User: The target here is 5-carboxymethyl-2-hydroxymuconate isomerase from an unclassified member of the Armatimonadota, and the binder is a 69-residue minibinder.

Target sequence: MPHIILETTSDVVENQDIVDILEVLVAKLSSFESISPASIKAYHSLRHTWQIGEGGPHGFIHCEVAILSGRPEKLVQTITDGMYQALIQAFERSHQSGEAGITLELRQMEKATYRK

Starting binder sequence: NPSANAAAGGRSAAERRRERVRRLARMAAGFTSPEELRRALRFIRSRGNSPRHRELYQIFLRALRRVLQ

Structure prediction before any mutation:
Amino acid sequence: MPHIILETTSDVVENQDIVDILEVLVAKLSSFESISPASIKAYHSLRHTWQIGEGGPHGFIHCEVAILSGRPEKLVQTITDGMYQALIQAFERSHQSGEAGITLELRQMEKATYRK
Amino acid sequence: NPSANAAAGGRSAAERRRERVRRLARMAAGFTSPEELRRALRFIRSRGNSPRHRELYQIFLRALRRVLQ
């Protein structure tokens, strides 16, 4: 149901704390009243091989948060902003150094094609 | 590797723990309302009673106290 998919390149210094980071990201998503904590699944994908475009950072951190559609747009934006804030706090060293680009996308899943 | 835990360019176990606590406290500070923190605390408690989870709970409890003052 809700999914937190955290992808990092292997050079990200915070990778050593990824278990804690995932748990707090789950806690953050759980903190929104429209989210059922029992249905959240979170995982980390470590990238050993990657390329960055010219002028970009050395690595990247990308998080996709997938939730079912149907919430008011303002709530969707609030969840997106809150999860992004939590993500940049979790990777503060990478953020401050600029060594990794940090991005988040909230994806709304289509109810008509979702089964549980 | 006990030798690798010395302060010879690496971090001691105590320093790594303090860095972990600071990181988690920083993340907890991003929970800005008492209600948000109370929901997070309920979730953290539901995860179990290991030393790791008790520490995480205490970090978030401190954050709640700060927001309430």
């Amino acid at each position: 149901m809700p999914h937190i998919i955290l992808e990092t390149t292997s050079d990200v210094v915070e990778n050593q704390d990824i278990v804690d980071i995932l748990e707090v990201l789950v806690a953050k998503l759980s903190s929104f009243e429209s989210i059922s904590p029992a249905s959240i699944k979170a995982y980390h994908s470590l990238r050993h091989t990657w390329q960055i475009g010219e002028g970009g950072p050395h690595g990247f951190i990308h998080c996709e948060v997938a939730i079912l559609s149907g919430r008011p747009e303002k709530l969707v934006q609030t969840i997106t902003d809150g999860m992004y804030q939590a993500l940049i706090q979790a990777f503060e060293r990478s953020h401050q150094s600029g060594e990794a680009g940090i991005t988040l996308e909230l994806r709304q899943m289509e109810k008509a094609t979702y089964r549980k | 590797n006990p030798s690798a835990n010395a302060a010879a360019g690496g971090r001691s176990a105590a320093e790594r723990r303090r860095e972990r606590v600071r990181r988690l406290a920083r993340m907890a500070a991003g929970f800005t309302s008492p209600e948000e923190l109370r929901r997070a605390l309920r979730f953290i408690r539901s995860r179990g009673n290991s030393p790791r989870h008790r520490e995480l709970y205490q970090i978030f409890l401190r954050a709640l106290r700060r927001v309430l003052q």

How does the starting design sit on the target?

Model: It lays helices 2, 3 and 4 across a patch made mostly of target helix. Helix 2 is the charged edge: the binder's Arg20, Arg23 and Arg26 form salt bridges with the target's Asp20, Asp17 and Glu92. Arg23 also lies near the target's Arg93, a like charge. The middle is greasier, with the binder's Leu24, Met27, Phe31 and Phe43 lying against target residues such as Val24, Val26 and Ala27. On helix 3, the binder's Glu36 pairs with the target's Lys28, and Arg39 hydrogen-bonds to the target's backbone around Ser31. On helix 4, Arg52 pairs with the target's Asp20 and Glu23. The structures and the outcomes discussed here are all computed: they report how a structure prediction model sees the interface, and none was measured in a lab.

User: Take a double substitution in helix 2: proline in place of Ala13 and lysine in place of Arg23. Ala13 has no steady target contact, while Arg23 pairs with the target's Asp17 near Arg93. Estimate whether the pair improves, impairs or maintains binding.

Model: Likely improves, so both substitutions carry forward into the new parent. Lys23 keeps the salt bridge with the target's Asp17, adds a hydrogen bond to the backbone of Ala90, and no longer crowds Arg93. That relief may help, but Pro13 still touches nothing and its share is unknown.

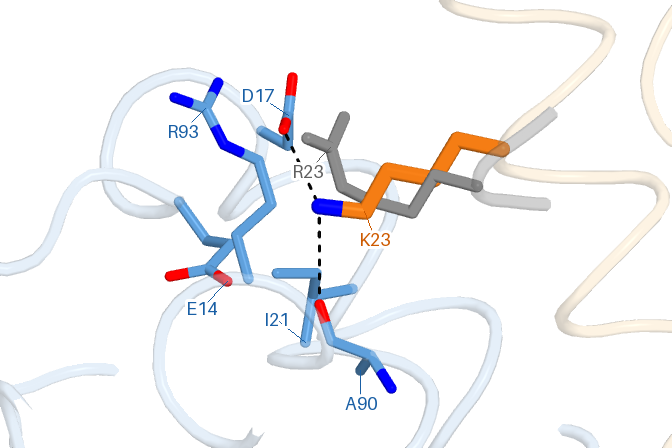
Lysine in place of Arg23, with the old side chain in gray, the new one in orange and the target's Glu14, Asp17, Ile21, Ala90 and Arg93 in blue. Dashes in these pictures mark polar contacts in a single prediction; the text goes by what most predictions agree on, which may be fewer bonds.

User: Next, phenylalanine in place of Leu56, on helix 4. Leu56 only grazes the target's Glu23. I'd welcome your opinion on whether this pushes the affinity up or down.

Model: Neither direction, according to the prediction, and the parent stays. Phe56 reaches the target's Glu23 and Val24, and the binder's Ile44 now meets Ala27. In exchange, His53 loses its contacts with Glu23 and Phe31 loses Ser31. The larger side chain seems to trade contacts rather than add them.

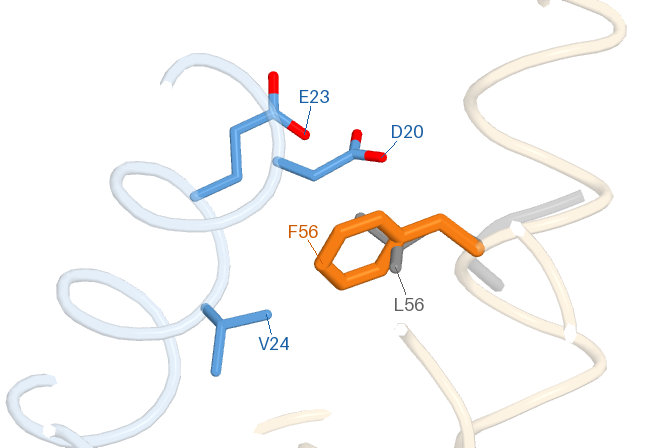
Phenylalanine in place of Leu56, beside the target's Asp20, Glu23 and Val24.

User: On helix 3, serine in place of Ala40, which lightly brushes the target's Ala27. Gain, loss or no change?

Model: A predicted loss; the parent is unchanged. Ser40 does gain a hydrogen bond to the backbone of the target's Ala27, but the binder's Phe31 gives up its contact with Ser31. Perhaps a polar group is poorly placed among these nonpolar neighbors, and one extra hydrogen bond doesn't repay it.

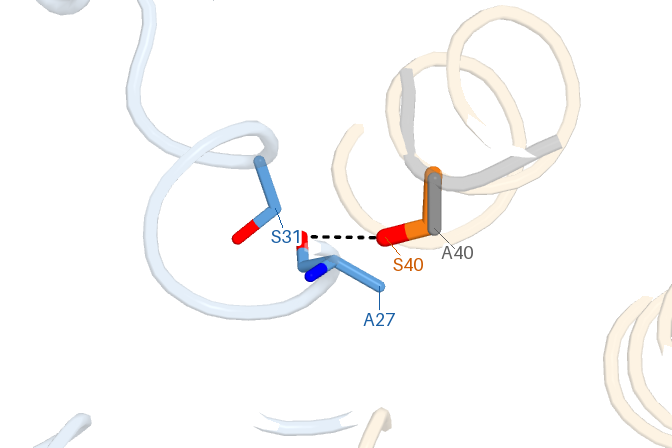
Serine in place of Ala40, beside the target's Ala27 and Ser31.

User: Now two together: alanine in place of Leu24 on helix 2, and phenylalanine in place of Arg52 on helix 4. Leu24 lies against the target's Asp20; Arg52 forms salt bridges with Asp20 and Glu23. Estimate whether this variant improves, impairs or maintains binding.

Model: Likely impairs, and by a large margin, so the parent stands. The model no longer settles on a trustworthy placement, which leaves no new contacts to interpret. One variant loses both a greasy side chain and a positive charge facing two acids; either could matter, and this test can't separate them.

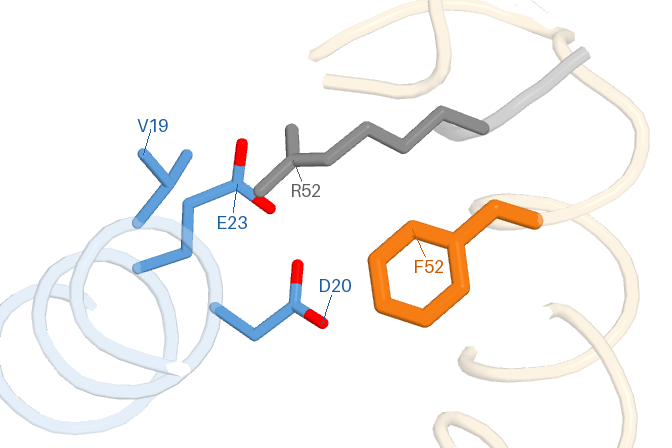
Phenylalanine in place of Arg52, beside the target's Val19, Asp20 and Glu23.

User: On helix 3, alanine in place of Glu36 and isoleucine in place of Phe43. Glu36 pairs with the target's Lys28 and rests on Ser31; Phe43 covers Val26 and Ala27. Does the pair push the affinity up or down, in your opinion?

Model: Down, and steeply, in the model's view. The parent is kept. Ala36 still rests on the target's Ser31 but cannot pair with Lys28. Ile43 shifts to Pro37, leaving Val26 and Ala27. Elsewhere, the binder's Leu56 gains contact with Glu23 while Arg52 loses its salt bridge there. Losing a charge pair and an aromatic ring together plausibly explains the drop, though not which matters more.

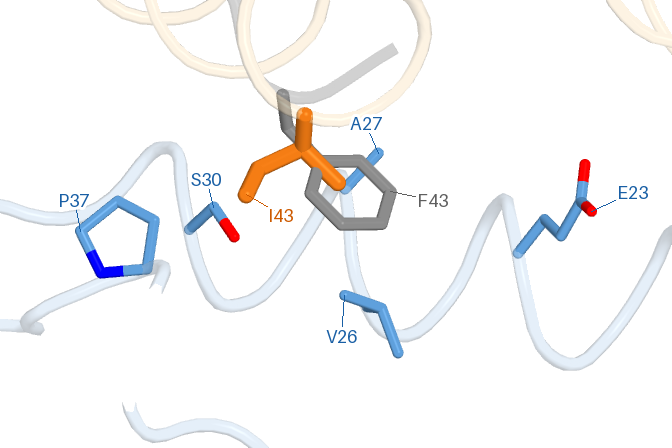
Isoleucine in place of Phe43, beside the target's Glu23, Val26, Ala27, Ser30 and Pro37.

User: Consider methionine in place of Phe31, in the loop after helix 2, along with glutamine in place of Arg52. Phe31 nestles among the target's Val24, Ala27, Lys28 and Ser31, and Arg52 still pairs with Asp20 and Glu23. Gain, loss or no change?

Model: Loss, and a large one as predicted; the parent remains. Again the predicted placement is too uncertain to read contacts from. Methionine is greasy but not aromatic, and glutamine is polar but uncharged, so either substitution could weaken its site. The blame can't be divided.

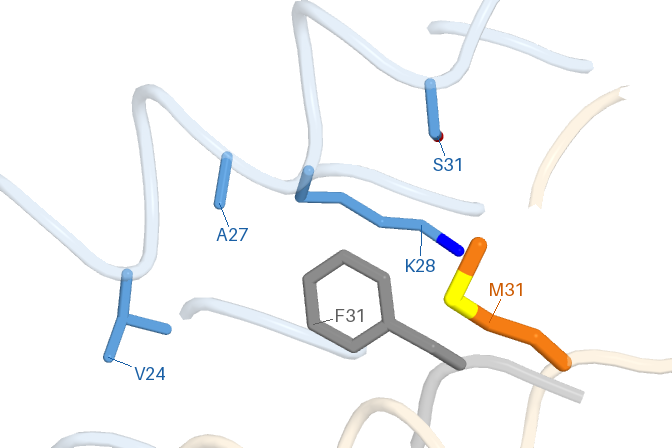
Methionine in place of Phe31, beside the target's Val24, Ala27, Lys28 and Ser31.

User: At the end of helix 2, glutamate in place of Gly30, which just skims the target's Lys28 and Gln89. Estimate whether it improves, impairs or maintains binding.

Model: Likely maintains, so the parent is not replaced. Glu30 gains a hydrogen bond from its own backbone to the target's Lys28 and lies against Gln89. The binder's Lys23 also reaches Ile21, but Arg11 now sits near Arg93, like charge facing like. The contacts alone don't show why the additions bring no net benefit.

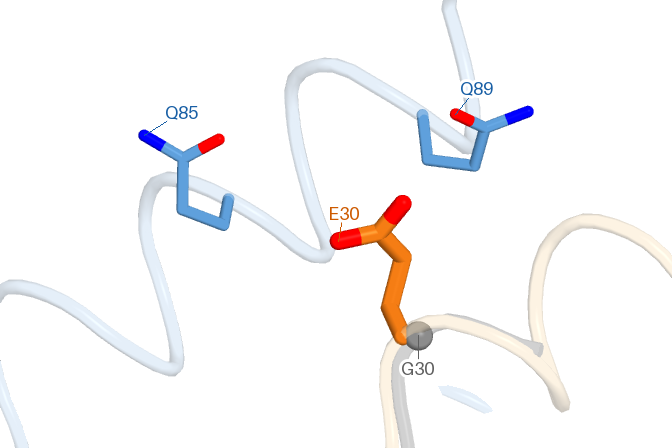
Glutamate in place of Gly30, beside the target's Gln85 and Gln89.

User: Another pair: valine in place of Arg20 on helix 2 and leucine in place of Glu36 on helix 3. Arg20 pairs with the target's Asp20, and Glu36 with Lys28. I'd welcome your opinion on which way the affinity goes.

Model: Down, with a large predicted drop, and the parent holds. No dependable pose emerges, so there are no new contacts to weigh. Both substitutions put a greasy side chain where a charge had faced its opposite, a likely reason for the loss, but their effects remain entangled.

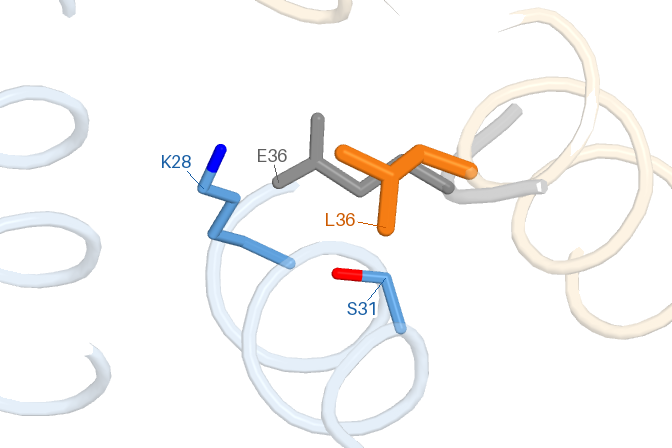
Leucine in place of Glu36, beside the target's Lys28 and Ser31.

User: What about valine in place of Leu24 plus glutamine in place of Phe31? Leu24 lies against the target's Asp20, and Phe31 fills the spot between Val24, Ala27, Lys28 and Ser31. Gain, loss or no change?

Model: The prediction is a loss, again large. The parent stays as it was. The placement is once more unreliable, so contacts can't explain the result directly. Glutamine offers polarity where an aromatic ring met largely nonpolar surface, which may hurt; valine's smaller bulk may too.

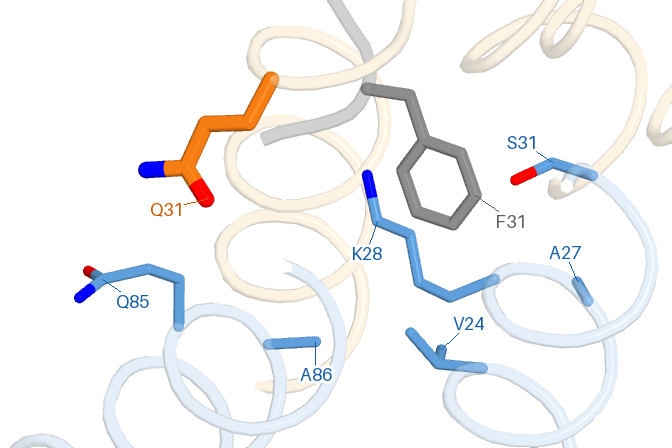
Glutamine in place of Phe31, beside the target's Val24, Ala27, Lys28, Ser31, Gln85 and Ala86.

User: Back to Gly30, with its slight contacts to the target's Lys28 and Gln89, but this time alanine takes its place. Estimate whether that improves, impairs or maintains binding.

Model: Likely improves, and Ala30 joins the parent. Its backbone hydrogen-bonds to the target's Lys28, and its side chain meets Ala86 and Gln89. The binder's Met27 also gains Ile21. Glutamate made some similar contacts here without a benefit, so a small, nonpolar side chain may simply suit this spot better than a long, charged one.

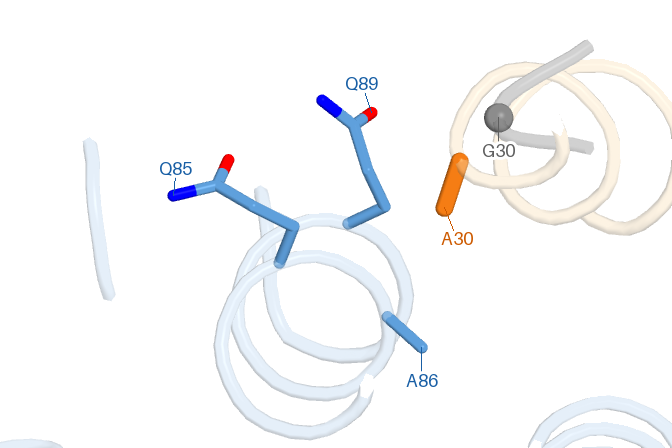
Alanine in place of Gly30, beside the target's Gln85, Ala86 and Gln89.

User: Proline in place of Ala40, then, in the middle of helix 3. Ala40 has only a faint contact with the target's Ala27. Does this push the affinity up or down?

Model: Down, by the model's estimate, and the parent is retained. Pro40 touches the target's Ala27 and Ser31, and the binder's Arg39 gains hydrogen bonds to the backbone of Ser30 and Ile35. But Phe43 swaps Ala27 and Ser30 for Pro37, and His53 loses its hydrogen bond to Glu23. Proline tends to disrupt helices, which may be why the added contacts don't pay.

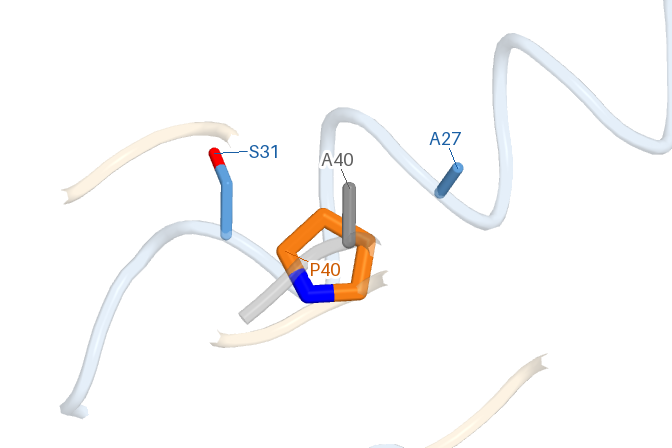
Proline in place of Ala40, beside the target's Ala27 and Ser31.

User: Try asparagine in place of Lys23 with lysine in place of Arg39. Lys23 pairs with the target's Asp17; Arg39 hydrogen-bonds to the backbone of Ser31 and lies against Ser31 and Glu33. Gain, loss or no change?

Model: Loss is the forecast, and the parent doesn't change. Asn23 keeps a hydrogen bond to the target's Asp17 but not the salt bridge. Lys39 keeps its hold on Ser31 and loses contact with Glu33. The missing charge at position 23 is one plausible cause, the altered side chain at 39 another.

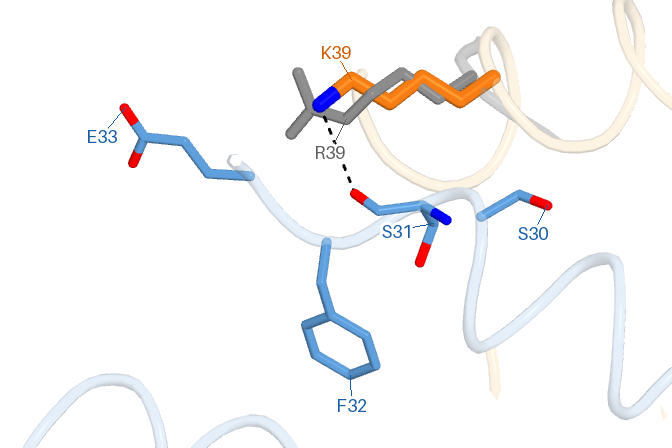
Lysine in place of Arg39, beside the target's Ser30, Ser31, Phe32 and Glu33.

User: Glutamate in place of Ala29 on helix 2, and tyrosine in place of Phe43 on helix 3. Ala29 has no steady target contact; Phe43 covers the target's Val26, Ala27 and Ser30. Estimate whether the pair improves, impairs or maintains binding.

Model: Likely improves, and both substitutions enter the parent. Tyr43 stays against the same three target residues, while Glu29 only skims Gln89. The backbone of the binder's Arg26 now hydrogen-bonds to Gln89, though Arg26 loses its packing against Glu92 and Ala30 its contact with Gln89. These mixed changes don't clearly explain the gain or assign it to either substitution.

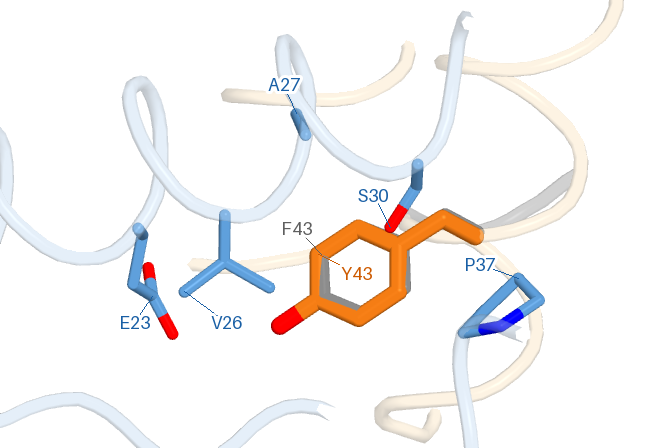
Tyrosine in place of Phe43, beside the target's Glu23, Val26, Ala27, Ser30 and Pro37.

User: Now glutamate in place of Ala7 on helix 1, together with glutamine in place of Arg20 on helix 2. Ala7 is clear of the target, and Arg20 pairs with the target's Asp20. Your opinion, please: affinity up or down?

Model: Down, as modelled, so the parent stays. Gln20 makes no steady contact with the target, and Glu7 makes none either. The lost salt bridge with Asp20 is the likelier reason, since glutamine carries no charge, but this variant alone doesn't rule out a cost from Glu7.

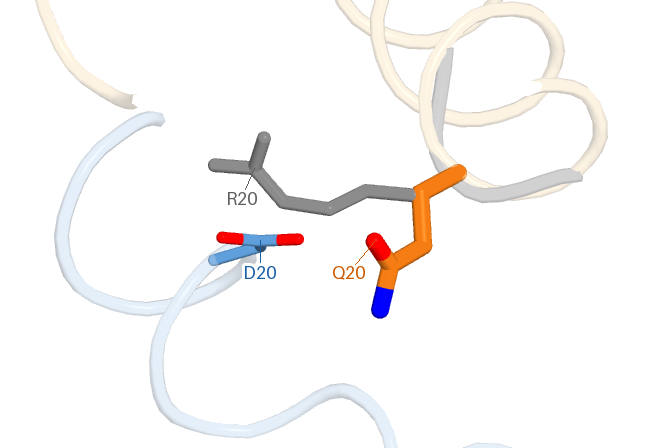
Glutamine in place of Arg20, beside the target's Asp20.

User: So test glutamate in place of Ala7 by itself, again at a position with no steady target contact. Gain, loss or no change?

Model: No change is predicted, and the parent is kept. Glu7 still touches nothing on the target, which fits a neutral result. It also clarifies the previous variant: with Glu7 neutral alone, the loss there points to glutamine at position 20.

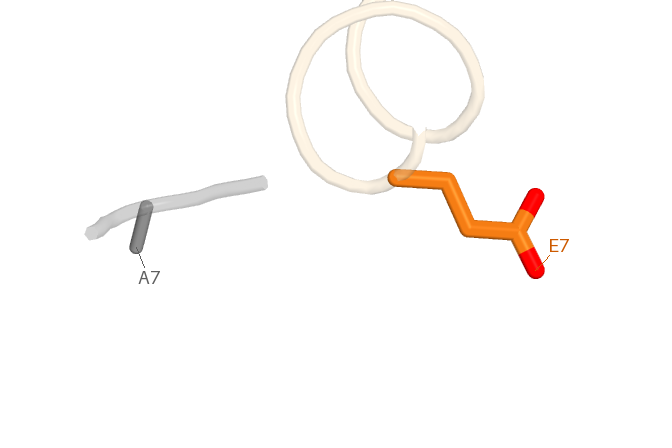
Glutamate in place of Ala7, with the old binder laid onto the new pose and no target residue close enough to draw.

User: Asparagine in place of Lys23 again, now with aspartate in place of Glu36. Lys23 pairs with the target's Asp17; Glu36 pairs with Lys28 and rests on Ser31. Estimate whether this improves, impairs or maintains binding.

Model: Likely impairs, leaving the parent in place. Asn23 hardly meets the target's Asp17. Asp36 keeps the salt bridge with Lys28 but, perhaps being too short, loses Ser31. The binder's Glu19 gains a salt bridge with Arg93, and Arg26 regains contact with Glu92 while exchanging its backbone hydrogen bond to Gln89 for a side-chain one to that residue's backbone. Those gains apparently don't compensate, perhaps because position 23 has lost its charge.

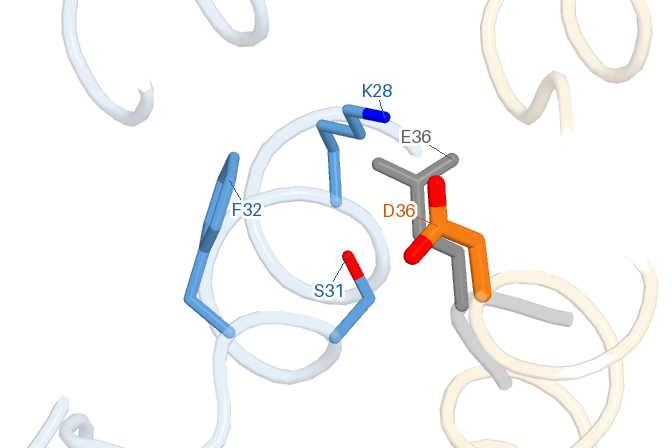
Aspartate in place of Glu36, beside the target's Lys28, Ser31 and Phe32.

User: And isoleucine in place of Lys23 with lysine in place of Glu29? Lys23 holds the salt bridge to the target's Asp17, while Glu29 just skims Gln89. Up or down?

Model: Down, the model suggests, and the parent is unchanged. Ile23 lies against the target's Asp17, Ile21 and Ala90, yet can't pair with the acid. Lys29 has no steady contact. Glu19 pairs with Arg93 and Arg26 packs against Gln89 and Glu92, but Arg26's backbone hydrogen bond to Gln89 goes. Greasy contact at position 23 may be a poor substitute for charge, though the change at 29 could contribute.

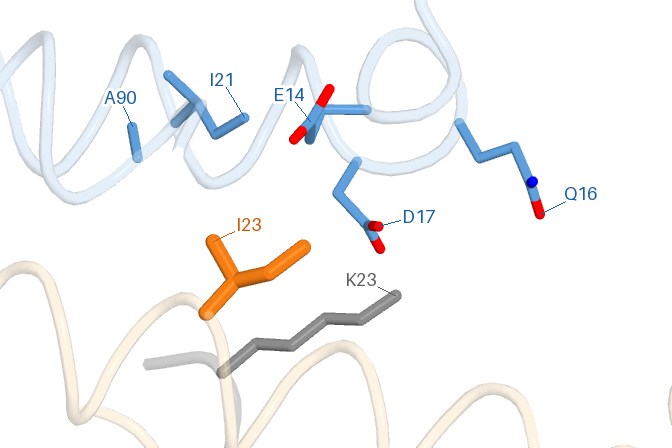
Isoleucine in place of Lys23, beside the target's Glu14, Gln16, Asp17, Ile21 and Ala90.

User: Which design comes out best overall, then?

Model: The current parent, carrying Pro13, Lys23, Glu29, Ala30 and Tyr43. It is predicted to be far better than the starting design, and its modelled interface is confident.

Final binder sequence: NPSANAAAGGRSPAERRRERVRKLARMAEAFTSPEELRRALRYIRSRGNSPRHRELYQIFLRALRRVLQ

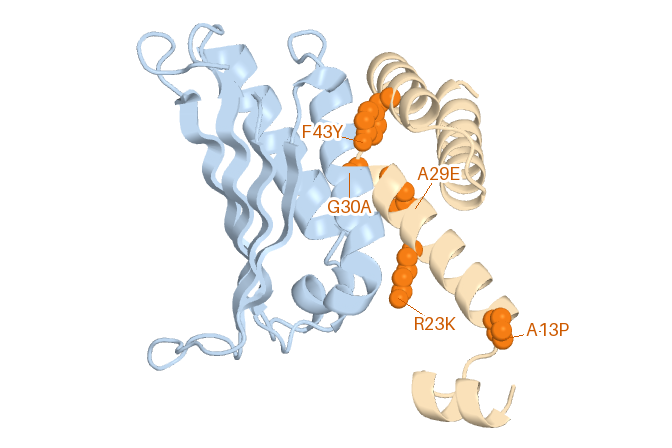
The whole final complex, with the target in pale blue, the binder in pale orange, and the side chains that differ from the start as orange spheres.

User: What does this target want from a binder?

Model: The predictions favor positive charge along the target's acidic edge. Arg20 facing Asp20 has the clearest support, because glutamine there loses while its companion substitution is neutral alone. Lysine at position 23 suits Asp17; asparagine and isoleucine both do worse, though always alongside another change. Arg52, facing Asp20, also looks worth keeping, with the same caveat.

In the middle, the predictions favor greasy and aromatic side chains: Leu24, Phe31 and an aromatic ring at position 43, where tyrosine serves well. Replacements at 24 and 31 fall in badly losing pairs, so their separate costs are unknown. Glu36 answers the target's Lys28, and even aspartate there belongs to a losing pair. Arg39 is best left alone, on similarly shared evidence.

Small side chains matter too. Alanine is favored at position 30, and at 40 both serine and proline lose on their own. Positions 7 and 56 appear tolerant of the one substitution tried at each. Above all, avoid trading a paired charge for a neutral or greasy side chain, and don't count contacts alone: several variants gain them and are still predicted to bind worse.